Q: One exposed phenylalanine sits in the middle of this binding site, bordered by two glutamates. The target is the cysteine-rich CPCC domain-containing protein, and the binder is an antibody Fv. Which residues meet there at the start?
Target sequence: MNDETICPLCGQHHFEENDDFEECPVCGWVNDGVQRADPDYRGGYNRISLNEAKKKFAAGKKVFD
Starting design, VH and VL: VH: QVQLVQSGAEVKKPGSSVKVSCKASGGTFRKLILSWVRQAPGQGLEWMGWIDIGDGETNYAQKFQGRVIITADESSNTAYMELNSLKSEDTAVYYCAKLVKFYDALTDGPVGMLLSIWGQGTMVTVSS VL: DIVLTQTPLSLPVSLGDQASISCRSSQSVVDSNGDNQLHWYLQKPGQSPKLLIYKASYRLSGVPDRFSGSGSGTDFTLKISRVEAEDLGVYFCSQGLYDPPITFGAGTKLELK

Predicted structure:
Amino acid sequence: MNDETICPLCGQHHFEENDDFEECPVCGWVNDGVQRADPDYRGGYNRISLNEAKKKFAAGKKVFD
Amino acid sequence: QVQLVQSGAEVKKPGSSVKVSCKASGGTFRKLILSWVRQAPGQGLEWMGWIDIGDGETNYAQKFQGRVIITADESSNTAYMELNSLKSEDTAVYYCAKLVKFYDALTDGPVGMLLSIWGQGTMVTVSS
Amino acid sequence: DIVLTQTPLSLPVSLGDQASISCRSSQSVVDSNGDNQLHWYLQKPGQSPKLLIYKASYRLSGVPDRFSGSGSGTDFTLKISRVEAEDLGVYFCSQGLYDPPITFGAGTKLELK
């Protein structure tokens, strides 16, 4: 899906227009537009990249310390 | 989504103190970092300091060190900014804002910050 | 403290004009990740400031694509390709390089001729 409003980690939450840097209430991923656009980017609000987070999430591991 | 609602306008005399409140809703209060910024009439913006709600850590701009106290009350989801020894030049609109930190990809230390969501502002007028 | 110099301080325009606002920093605002910690805020009349563009060039969600930011290091520009009435107000650049303080430019008032 190319829906830019859905949480890119868990797929279970829709971010609204003014939800930049807001936390997904389901999984804890913070809505960082740079990390969404560049899933390997590590310098954003989330201390790991989206792709790193996805690997942990898919494995059932704790994503955020 | 986080919303910040501030207390109403105040008129104060020189030498007194003011305490402005900032009530947060729509998020987890203890995860917030709340910053205070002021704007004198017709002037630019001046950062005053912030509080990390989760650990109580504060950081104050040098200009306000010793006059400003920023606190938080988790039971009411409210942060406060108190400015002491008021002068006429302290007449300004005072804003609270959500501070967002960015971190170093390698060391996990802080590298940057911005103010993402702002309260509506509180006018404080200092006059005799 | 890092000083930000904005030019011009007043920018009279007609609706539909292109507008360009400059922000120059007294020292580099590049962080250790290589990102520019330079942000643009708009304060519309009677309102609090709102974030528009962060890290020099990233638009916040809901900001129209007629707004674009560019620059790096010490020289930054905000452009509006076709000014609309809702764009009028005061534009501030701000730097948020860690270590505090956060500092702001003096502002650029975008106003009708």

A: The phenylalanine is the target's Phe21. Four residues of CDR-H3, Lys98, Val100, Phe102 and Leu114, reach it from VH, and Tyr54 reaches it from VL. Lys98 also forms a salt bridge with the target's Glu22, and VH Lys31 forms one with Glu23. Further along, VH Tyr103 and Asp108 hold the target's Arg47, while VL Asp35 and Lys55 hydrogen-bond to its Tyr41. Every structure and every binding effect discussed here is computed, not measured. Residues are numbered sequentially along each chain.

Q: Start in CDR-H3. Is complex formation predicted to be favoured or disfavoured by K101P/D108E in VH?

A: Favoured, by prediction, so both swaps enter the running best. Lys101 only grazes the target's Tyr45, whereas Pro101 packs against it. Asp108 has a salt bridge with Arg47; Glu108 instead forms one with Arg42, while its backbone hydrogen-bonds to Arg47. Nonpolar proline probably suits the tyrosine better than charged lysine does, but the step can't divide the credit between the swaps.

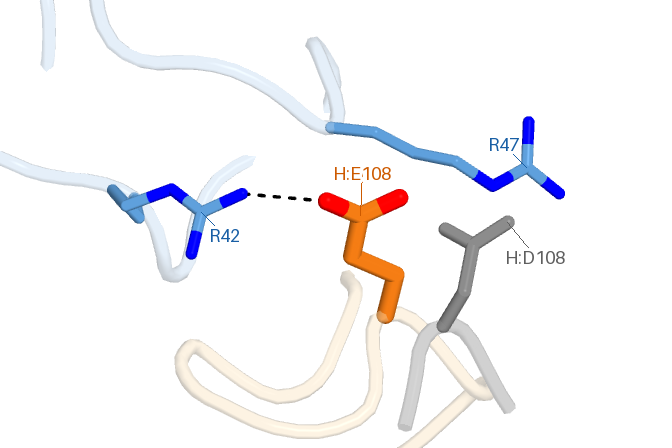
VH D108E beside the target's Arg42 and Arg47, with the old side chain gray, the new one orange and the target's residues blue. Each close-up shows one of several predicted models, with close polar atoms joined by dashes; the text goes by what most predictions agree on, which may be fewer bonds.

Q: Next to that proline is VH Tyr103. Can the Y103T variant out-bind the running best?

A: No, it is predicted to fall short, and Tyr103 stays. The tyrosine packs against the target's Tyr45 and Arg47, hydrogen-bonds to Arg47, and pairs backbone to backbone with Gly44. Thr103 keeps only marginal contacts along this stretch. A likely reason is that threonine is smaller and has no aromatic ring to lay against these residues.

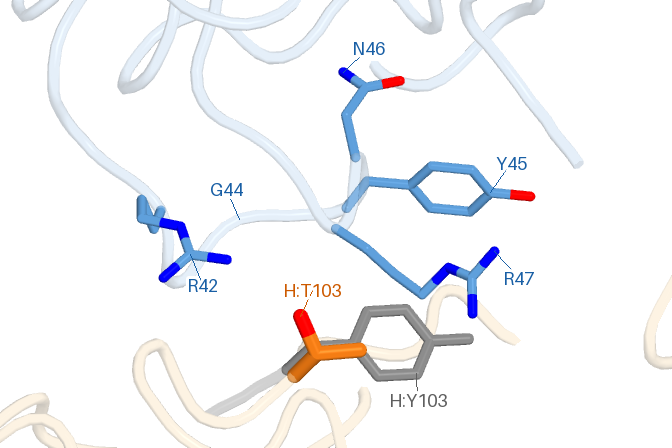
VH Y103T, with the target's Arg42, Gly44, Tyr45, Asn46 and Arg47.

Q: Is the VH A105S/E108D variant worse at binding the target than the running best?

A: Yes, it is predicted to be worse, and neither swap is kept. Ser105 still packs against the target's Arg42, but the backbone hydrogen bond from position 105 is gone. Asp108 still lies against Arg47, without the salt bridge to Arg42 or the backbone bond to Arg47. Tyr103 also loses its backbone pairing with Gly44. Aspartate has the same charge as glutamate but is shorter, which may cost it Arg42; the share of each swap is unknown.

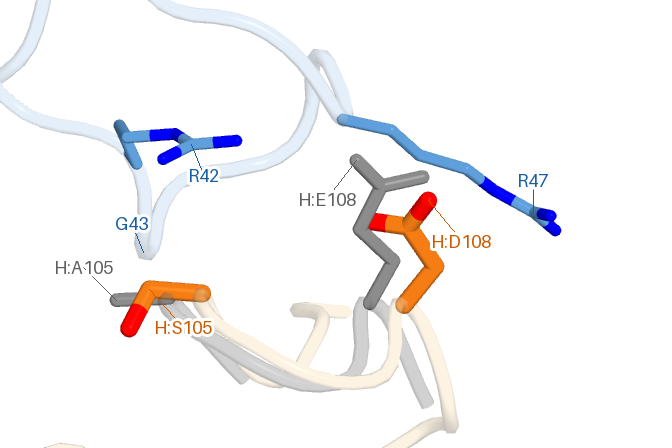
VH E108D and A105S near the target's Arg42, Gly43 and Arg47.

Q: K98S/F102L changes two VH residues that touch Phe21. Is complex formation favoured or disfavoured?

A: Strongly disfavoured, according to the prediction, so the running best is unchanged. Lys98 hydrogen-bonds to the backbone of the target's Phe21 and forms a salt bridge with Glu22. Phe102 packs against Phe21 and Gly44. With both replaced, the model no longer places the binder reliably, so new contacts can't be read. Serine has no charge to offer Glu22 and leucine has no ring to offer Phe21; either loss, or both, could be responsible.

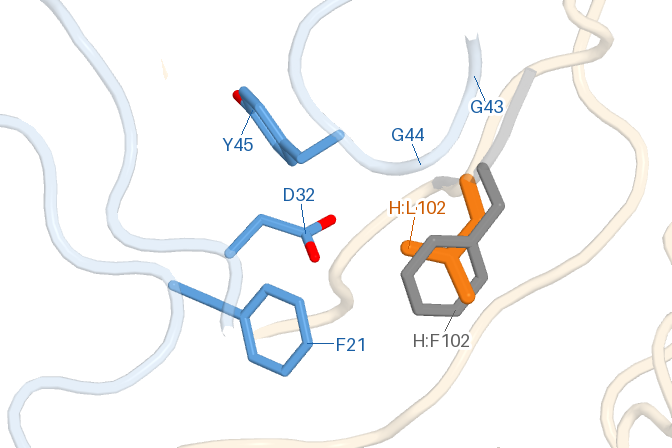
VH F102L around the target's Phe21, Asp32, Gly43, Gly44 and Tyr45.

Q: On the VL side, Tyr54 is a framework residue at the same phenylalanine. Can Y54I out-bind the running best?

A: No, the prediction has it falling short, and Tyr54 remains. Ile54 still packs against the target's Phe21 and Val34, just as the tyrosine does. Elsewhere, VH Gln1 loses its contacts with Asn18, while VL Asp35 gains packing against Tyr41. The listed contacts explain little of this; loss of the aromatic ring is a plausible cause.

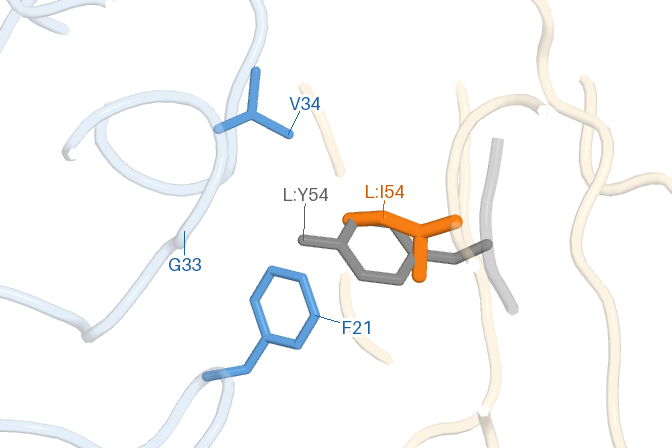
VL Y54I against the target's Phe21, Gly33 and Val34.

Q: Is the variant with VH A105Y and VL D35T worse at binding the target than the running best?

A: Yes, worse by prediction, and both swaps are dropped. Tyr105 packs against the target's Arg42 as Ala105 does, but without the backbone hydrogen bond. Thr35 keeps the hydrogen bond to Tyr41. Around them, VH Glu108 loses its salt bridge with Arg42, VL Lys55 its bond to Tyr41, and VH Gln1 its bond to the backbone of Asn18. The much larger tyrosine may disturb its surroundings, though the paired swap leaves that unproven.

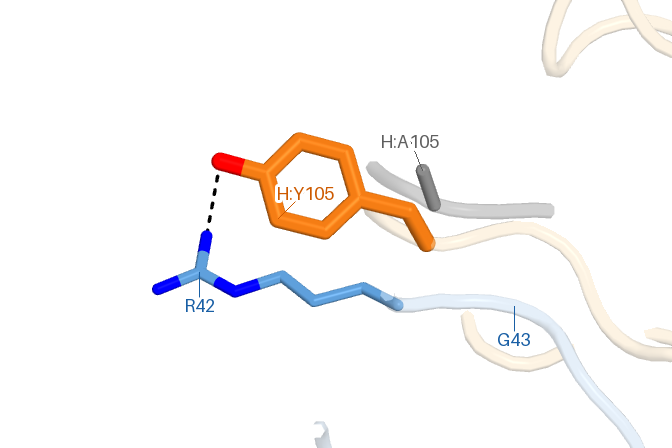
VH A105Y with the target's Arg42 and Gly43.

Q: Is complex formation favoured or disfavoured by VH E108Y with VL Y58W?

A: Disfavoured, the model predicts, so Glu108 and Tyr58 stay. Tyr108 hydrogen-bonds to the target's Arg42 and packs against Arg47, but the salt bridge and the backbone bond are lost. Trp58 keeps the packing against Val34 and adds Ala37. Uncharged tyrosine can't replace glutamate's salt bridge, yet the contacts don't show which swap does the harm.

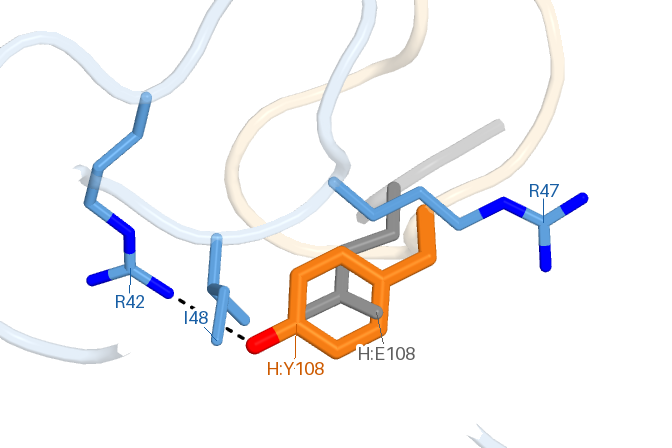
VH E108Y near the target's Arg42, Arg47 and Ile48.

Q: In VL, Asn33 merely grazes the target's Gly43, while Lys55 hydrogen-bonds to Tyr41 and to the backbone of Gly43. Can N33Y/K55G out-bind the running best?

A: No, it is predicted to tie, and the running best stands. Tyr33 packs against the target's Tyr41, Arg42 and Gly43 and hydrogen-bonds to the backbone of Arg42. Gly55 holds no lasting contact. VH Glu108 also loses its salt bridge with Arg42, while VH Ala105 gains packing against Ile48. The new contacts at 33 may offset those lost elsewhere, but the swaps are not tested apart.

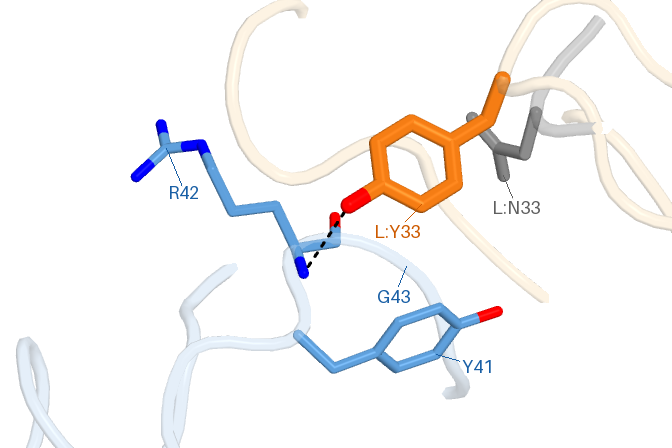
VL N33Y beside the target's Tyr41, Arg42 and Gly43.

Q: Take VL position 33 alone, with Lys55 intact. Is the N33T variant worse at binding the target than the running best?

A: No, it is predicted to be better, and Thr33 joins the running best. It packs against the target's Arg42, where Asn33 had almost no contact. The surroundings shift too: Arg42 loses its salt bridge with VH Glu108 and gains one with VH Asp104, along with packing from VH Leu106. Threonine's methyl group may give Arg42 a better surface than asparagine's polar side chain.

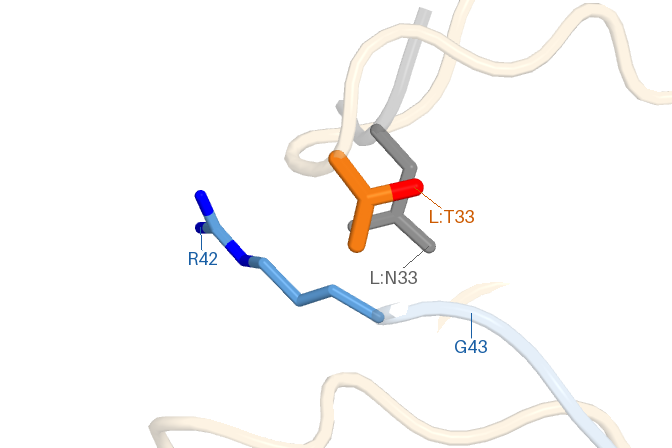
VL N33T with the target's Arg42 and Gly43.

Q: Is complex formation favoured or disfavoured by T33S, which trims that VL side chain?

A: Disfavoured, in the prediction, so Thr33 stays. Ser33 keeps no lasting contact with the target, and VH Ala105 loses its packing against Ile48. Serine keeps the hydroxyl but lacks the methyl group, which suggests that the methyl matters here.

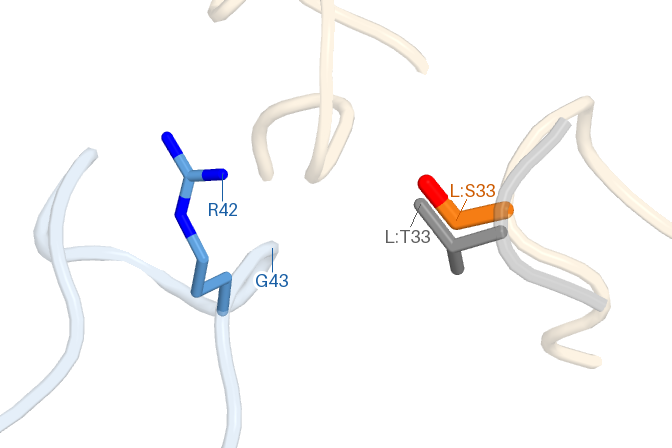
VL T33S with the target's Arg42 and Gly43.

Q: Can VH P101I with VL Y58F out-bind the running best?

A: No, it is predicted to fall far short, and both swaps are rejected. Ile101 only skims the target's Tyr45, which Pro101 packs against. Phe58 still packs against Val34, as Tyr58 does. The visible loss is at 101, but it looks small beside so large a drop, and the swaps aren't separated.

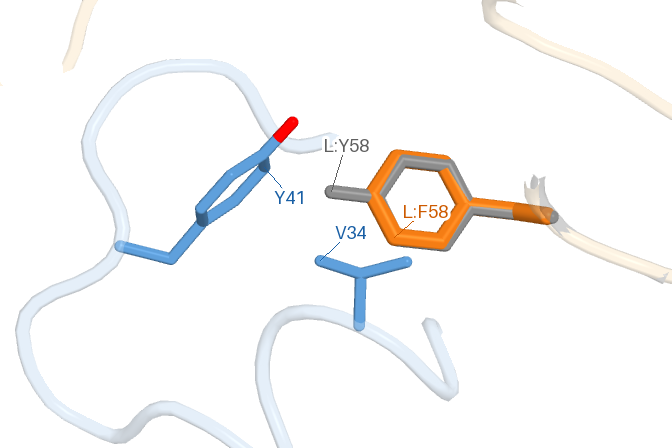
VL Y58F near the target's Val34 and Tyr41.

Q: Is the F102P variant, a single VH swap, worse at binding the target than the running best?

A: Yes, far worse by prediction, and Phe102 stays. The phenylalanine packs against the target's Phe21 and Gly44. With proline there, the model can't settle on a dependable arrangement of the complex, so no replacement contacts can be described. Loss of the aromatic side chain facing Phe21 is the likely reason, and here nothing else changes.

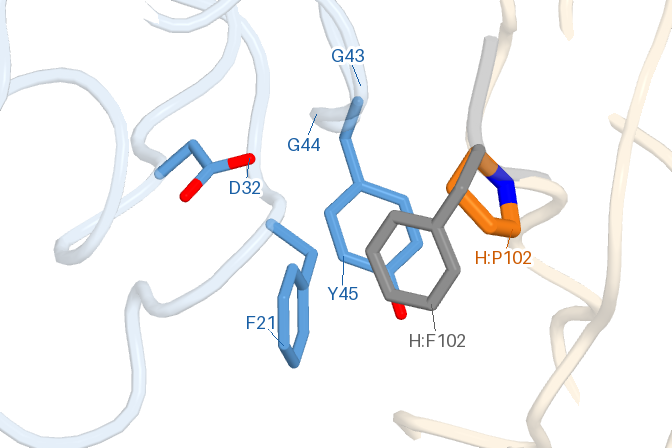
VH F102P around the target's Phe21, Asp32, Gly43, Gly44 and Tyr45.

Q: Is complex formation favoured or disfavoured by VH K98I with VL D35L?

A: Strongly disfavoured, on the model's account, so neither is adopted. Ile98 has no lasting contact, which removes both the bond to the backbone of the target's Phe21 and the salt bridge with Glu22. VH Val2 also lets go of Glu22. Leu35 still packs against Tyr41 but loses Asp35's hydrogen bond. Uncharged isoleucine can't pair with Glu22, a probable cause, though the VL swap may contribute.

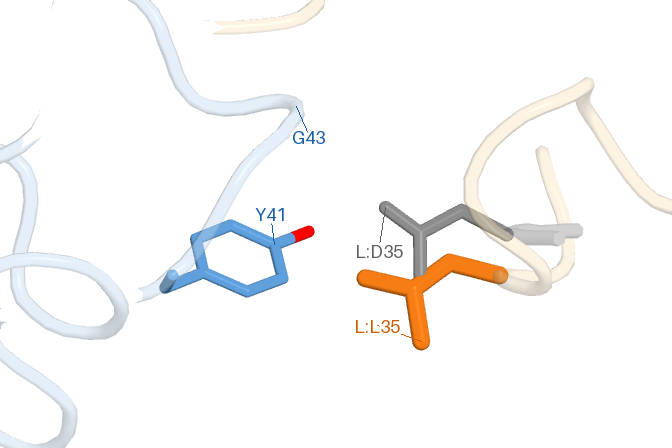
VL D35L with the target's Tyr41 and Gly43.

Q: Can T33R, which puts a long, charged side chain in VL, out-bind the running best?

A: No, it is predicted to fall far short, and Thr33 holds its place. Arg33 does pack against the target's Arg42, but VH Asp104 loses its salt bridge with that residue and VH Leu106 its packing. Two positive charges side by side probably repel each other.

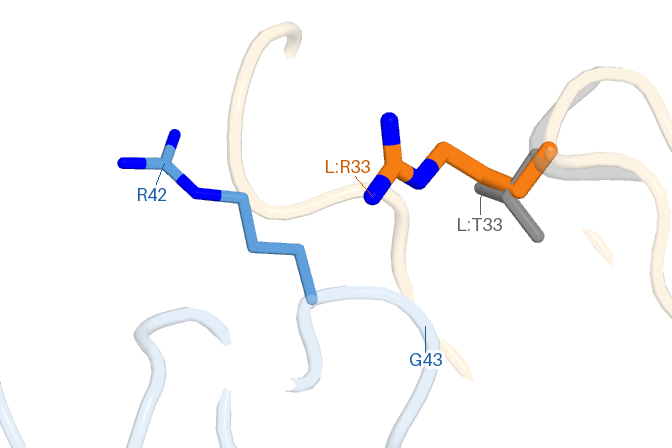
VL T33R with the target's Arg42 and Gly43.

Q: Is the variant with VH E108Q and VL D35G worse at binding the target than the running best?

A: No, it is predicted to be better, and both swaps are carried forward. In the running best, Glu108 no longer has its salt bridge and merely grazes the target's Arg47 and Ile48; Gln108 packs against Arg47. Gly35 gives up Asp35's hydrogen bond and packing with Tyr41. The contact gained at 108 may help, but the contacts don't explain why losing those at 35 is tolerated.

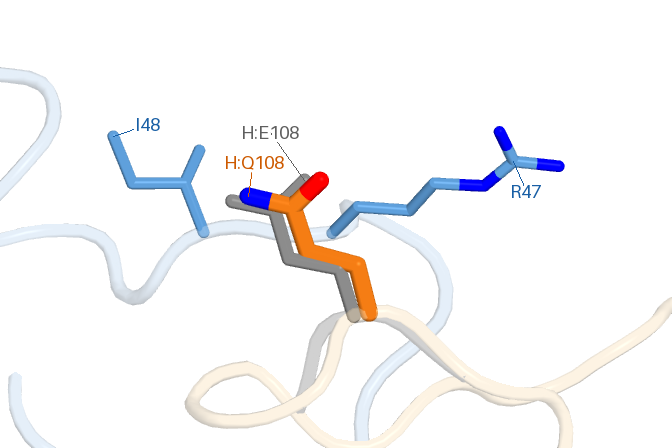
VH E108Q beside the target's Arg47 and Ile48.

Q: Is complex formation favoured or disfavoured by T33V in VL?

A: Neither; formation is predicted to be about the same, so Thr33 is retained. Val33 also packs against the target's Arg42. VH Ala105 gains packing against Ser49, while VH Asp104 loses packing against Arg42. Valine is close to threonine in size and also carries methyl groups, so the hydroxyl seems to matter little.

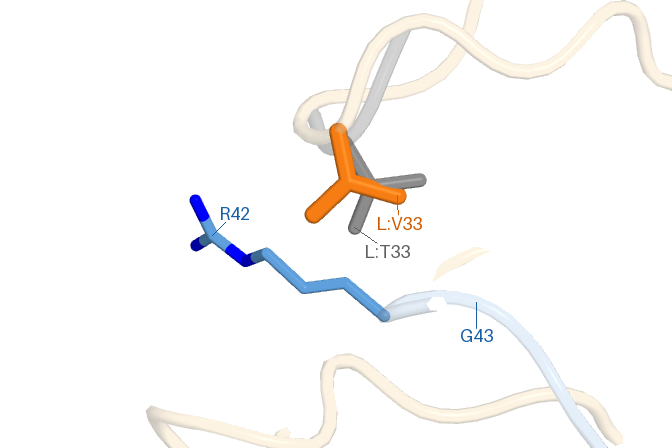
VL T33V with the target's Arg42 and Gly43.

Q: Which design is the overall best, and how does it compare with the start?

A: It is the running best with K101P and D108Q in VH and N33T and D35G in VL, predicted to bind far better than the start.
Final design, VH and VL: VH: QVQLVQSGAEVKKPGSSVKVSCKASGGTFRKLILSWVRQAPGQGLEWMGWIDIGDGETNYAQKFQGRVIITADESSNTAYMELNSLKSEDTAVYYCAKLVPFYDALTQGPVGMLLSIWGQGTMVTVSS VL: DIVLTQTPLSLPVSLGDQASISCRSSQSVVDSTGGNQLHWYLQKPGQSPKLLIYKASYRLSGVPDRFSGSGSGTDFTLKISRVEAEDLGVYFCSQGLYDPPITFGAGTKLELK

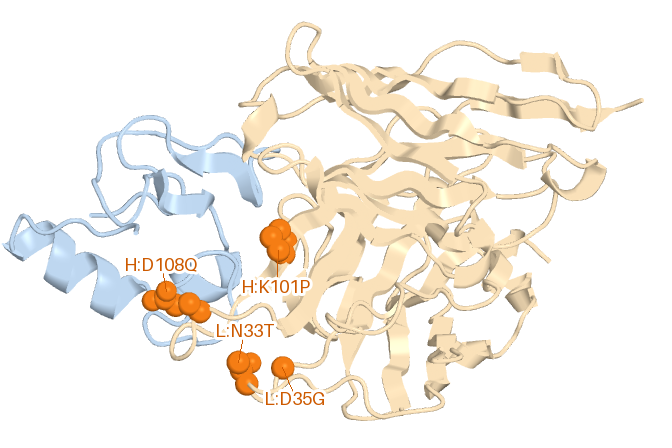
The whole final complex, with the target pale blue, the binder pale orange and the side chains that differ from the start shown as orange spheres.

Q: What, then, does this target want from a binder?

A: The predictions favor an aromatic anchor at Phe21. VH Phe102 is the clearest case, since proline alone is costly there and leucine fails alongside K98S. VL Tyr54 also does better than isoleucine. Beside them, a positive charge at VH 98 suits Glu22: both uncharged replacements go with large losses, though each comes with a second swap.

Around Tyr45 and Arg47, the predictions favor tyrosine at VH 103 and, less certainly, proline at 101. At the target's Arg42, VL 33 wants a small side chain with a methyl group, threonine or valine; serine is too little, and arginine brings the wrong charge. A negative charge at VH 104 appears useful there, though no step tests it. Small alanine at VH 105 looks safer than serine or tyrosine, again only from paired swaps.

VH 108 depends on its surroundings: glutamate, then glutamine, appears in favoured steps, while aspartate and tyrosine appear in disfavoured ones, always with a partner. VL 35 and VL 58 remain unresolved for the same reason. The main things to avoid are losing the ring at VH 102, losing the charge at VH 98, and placing a positive charge against Arg42.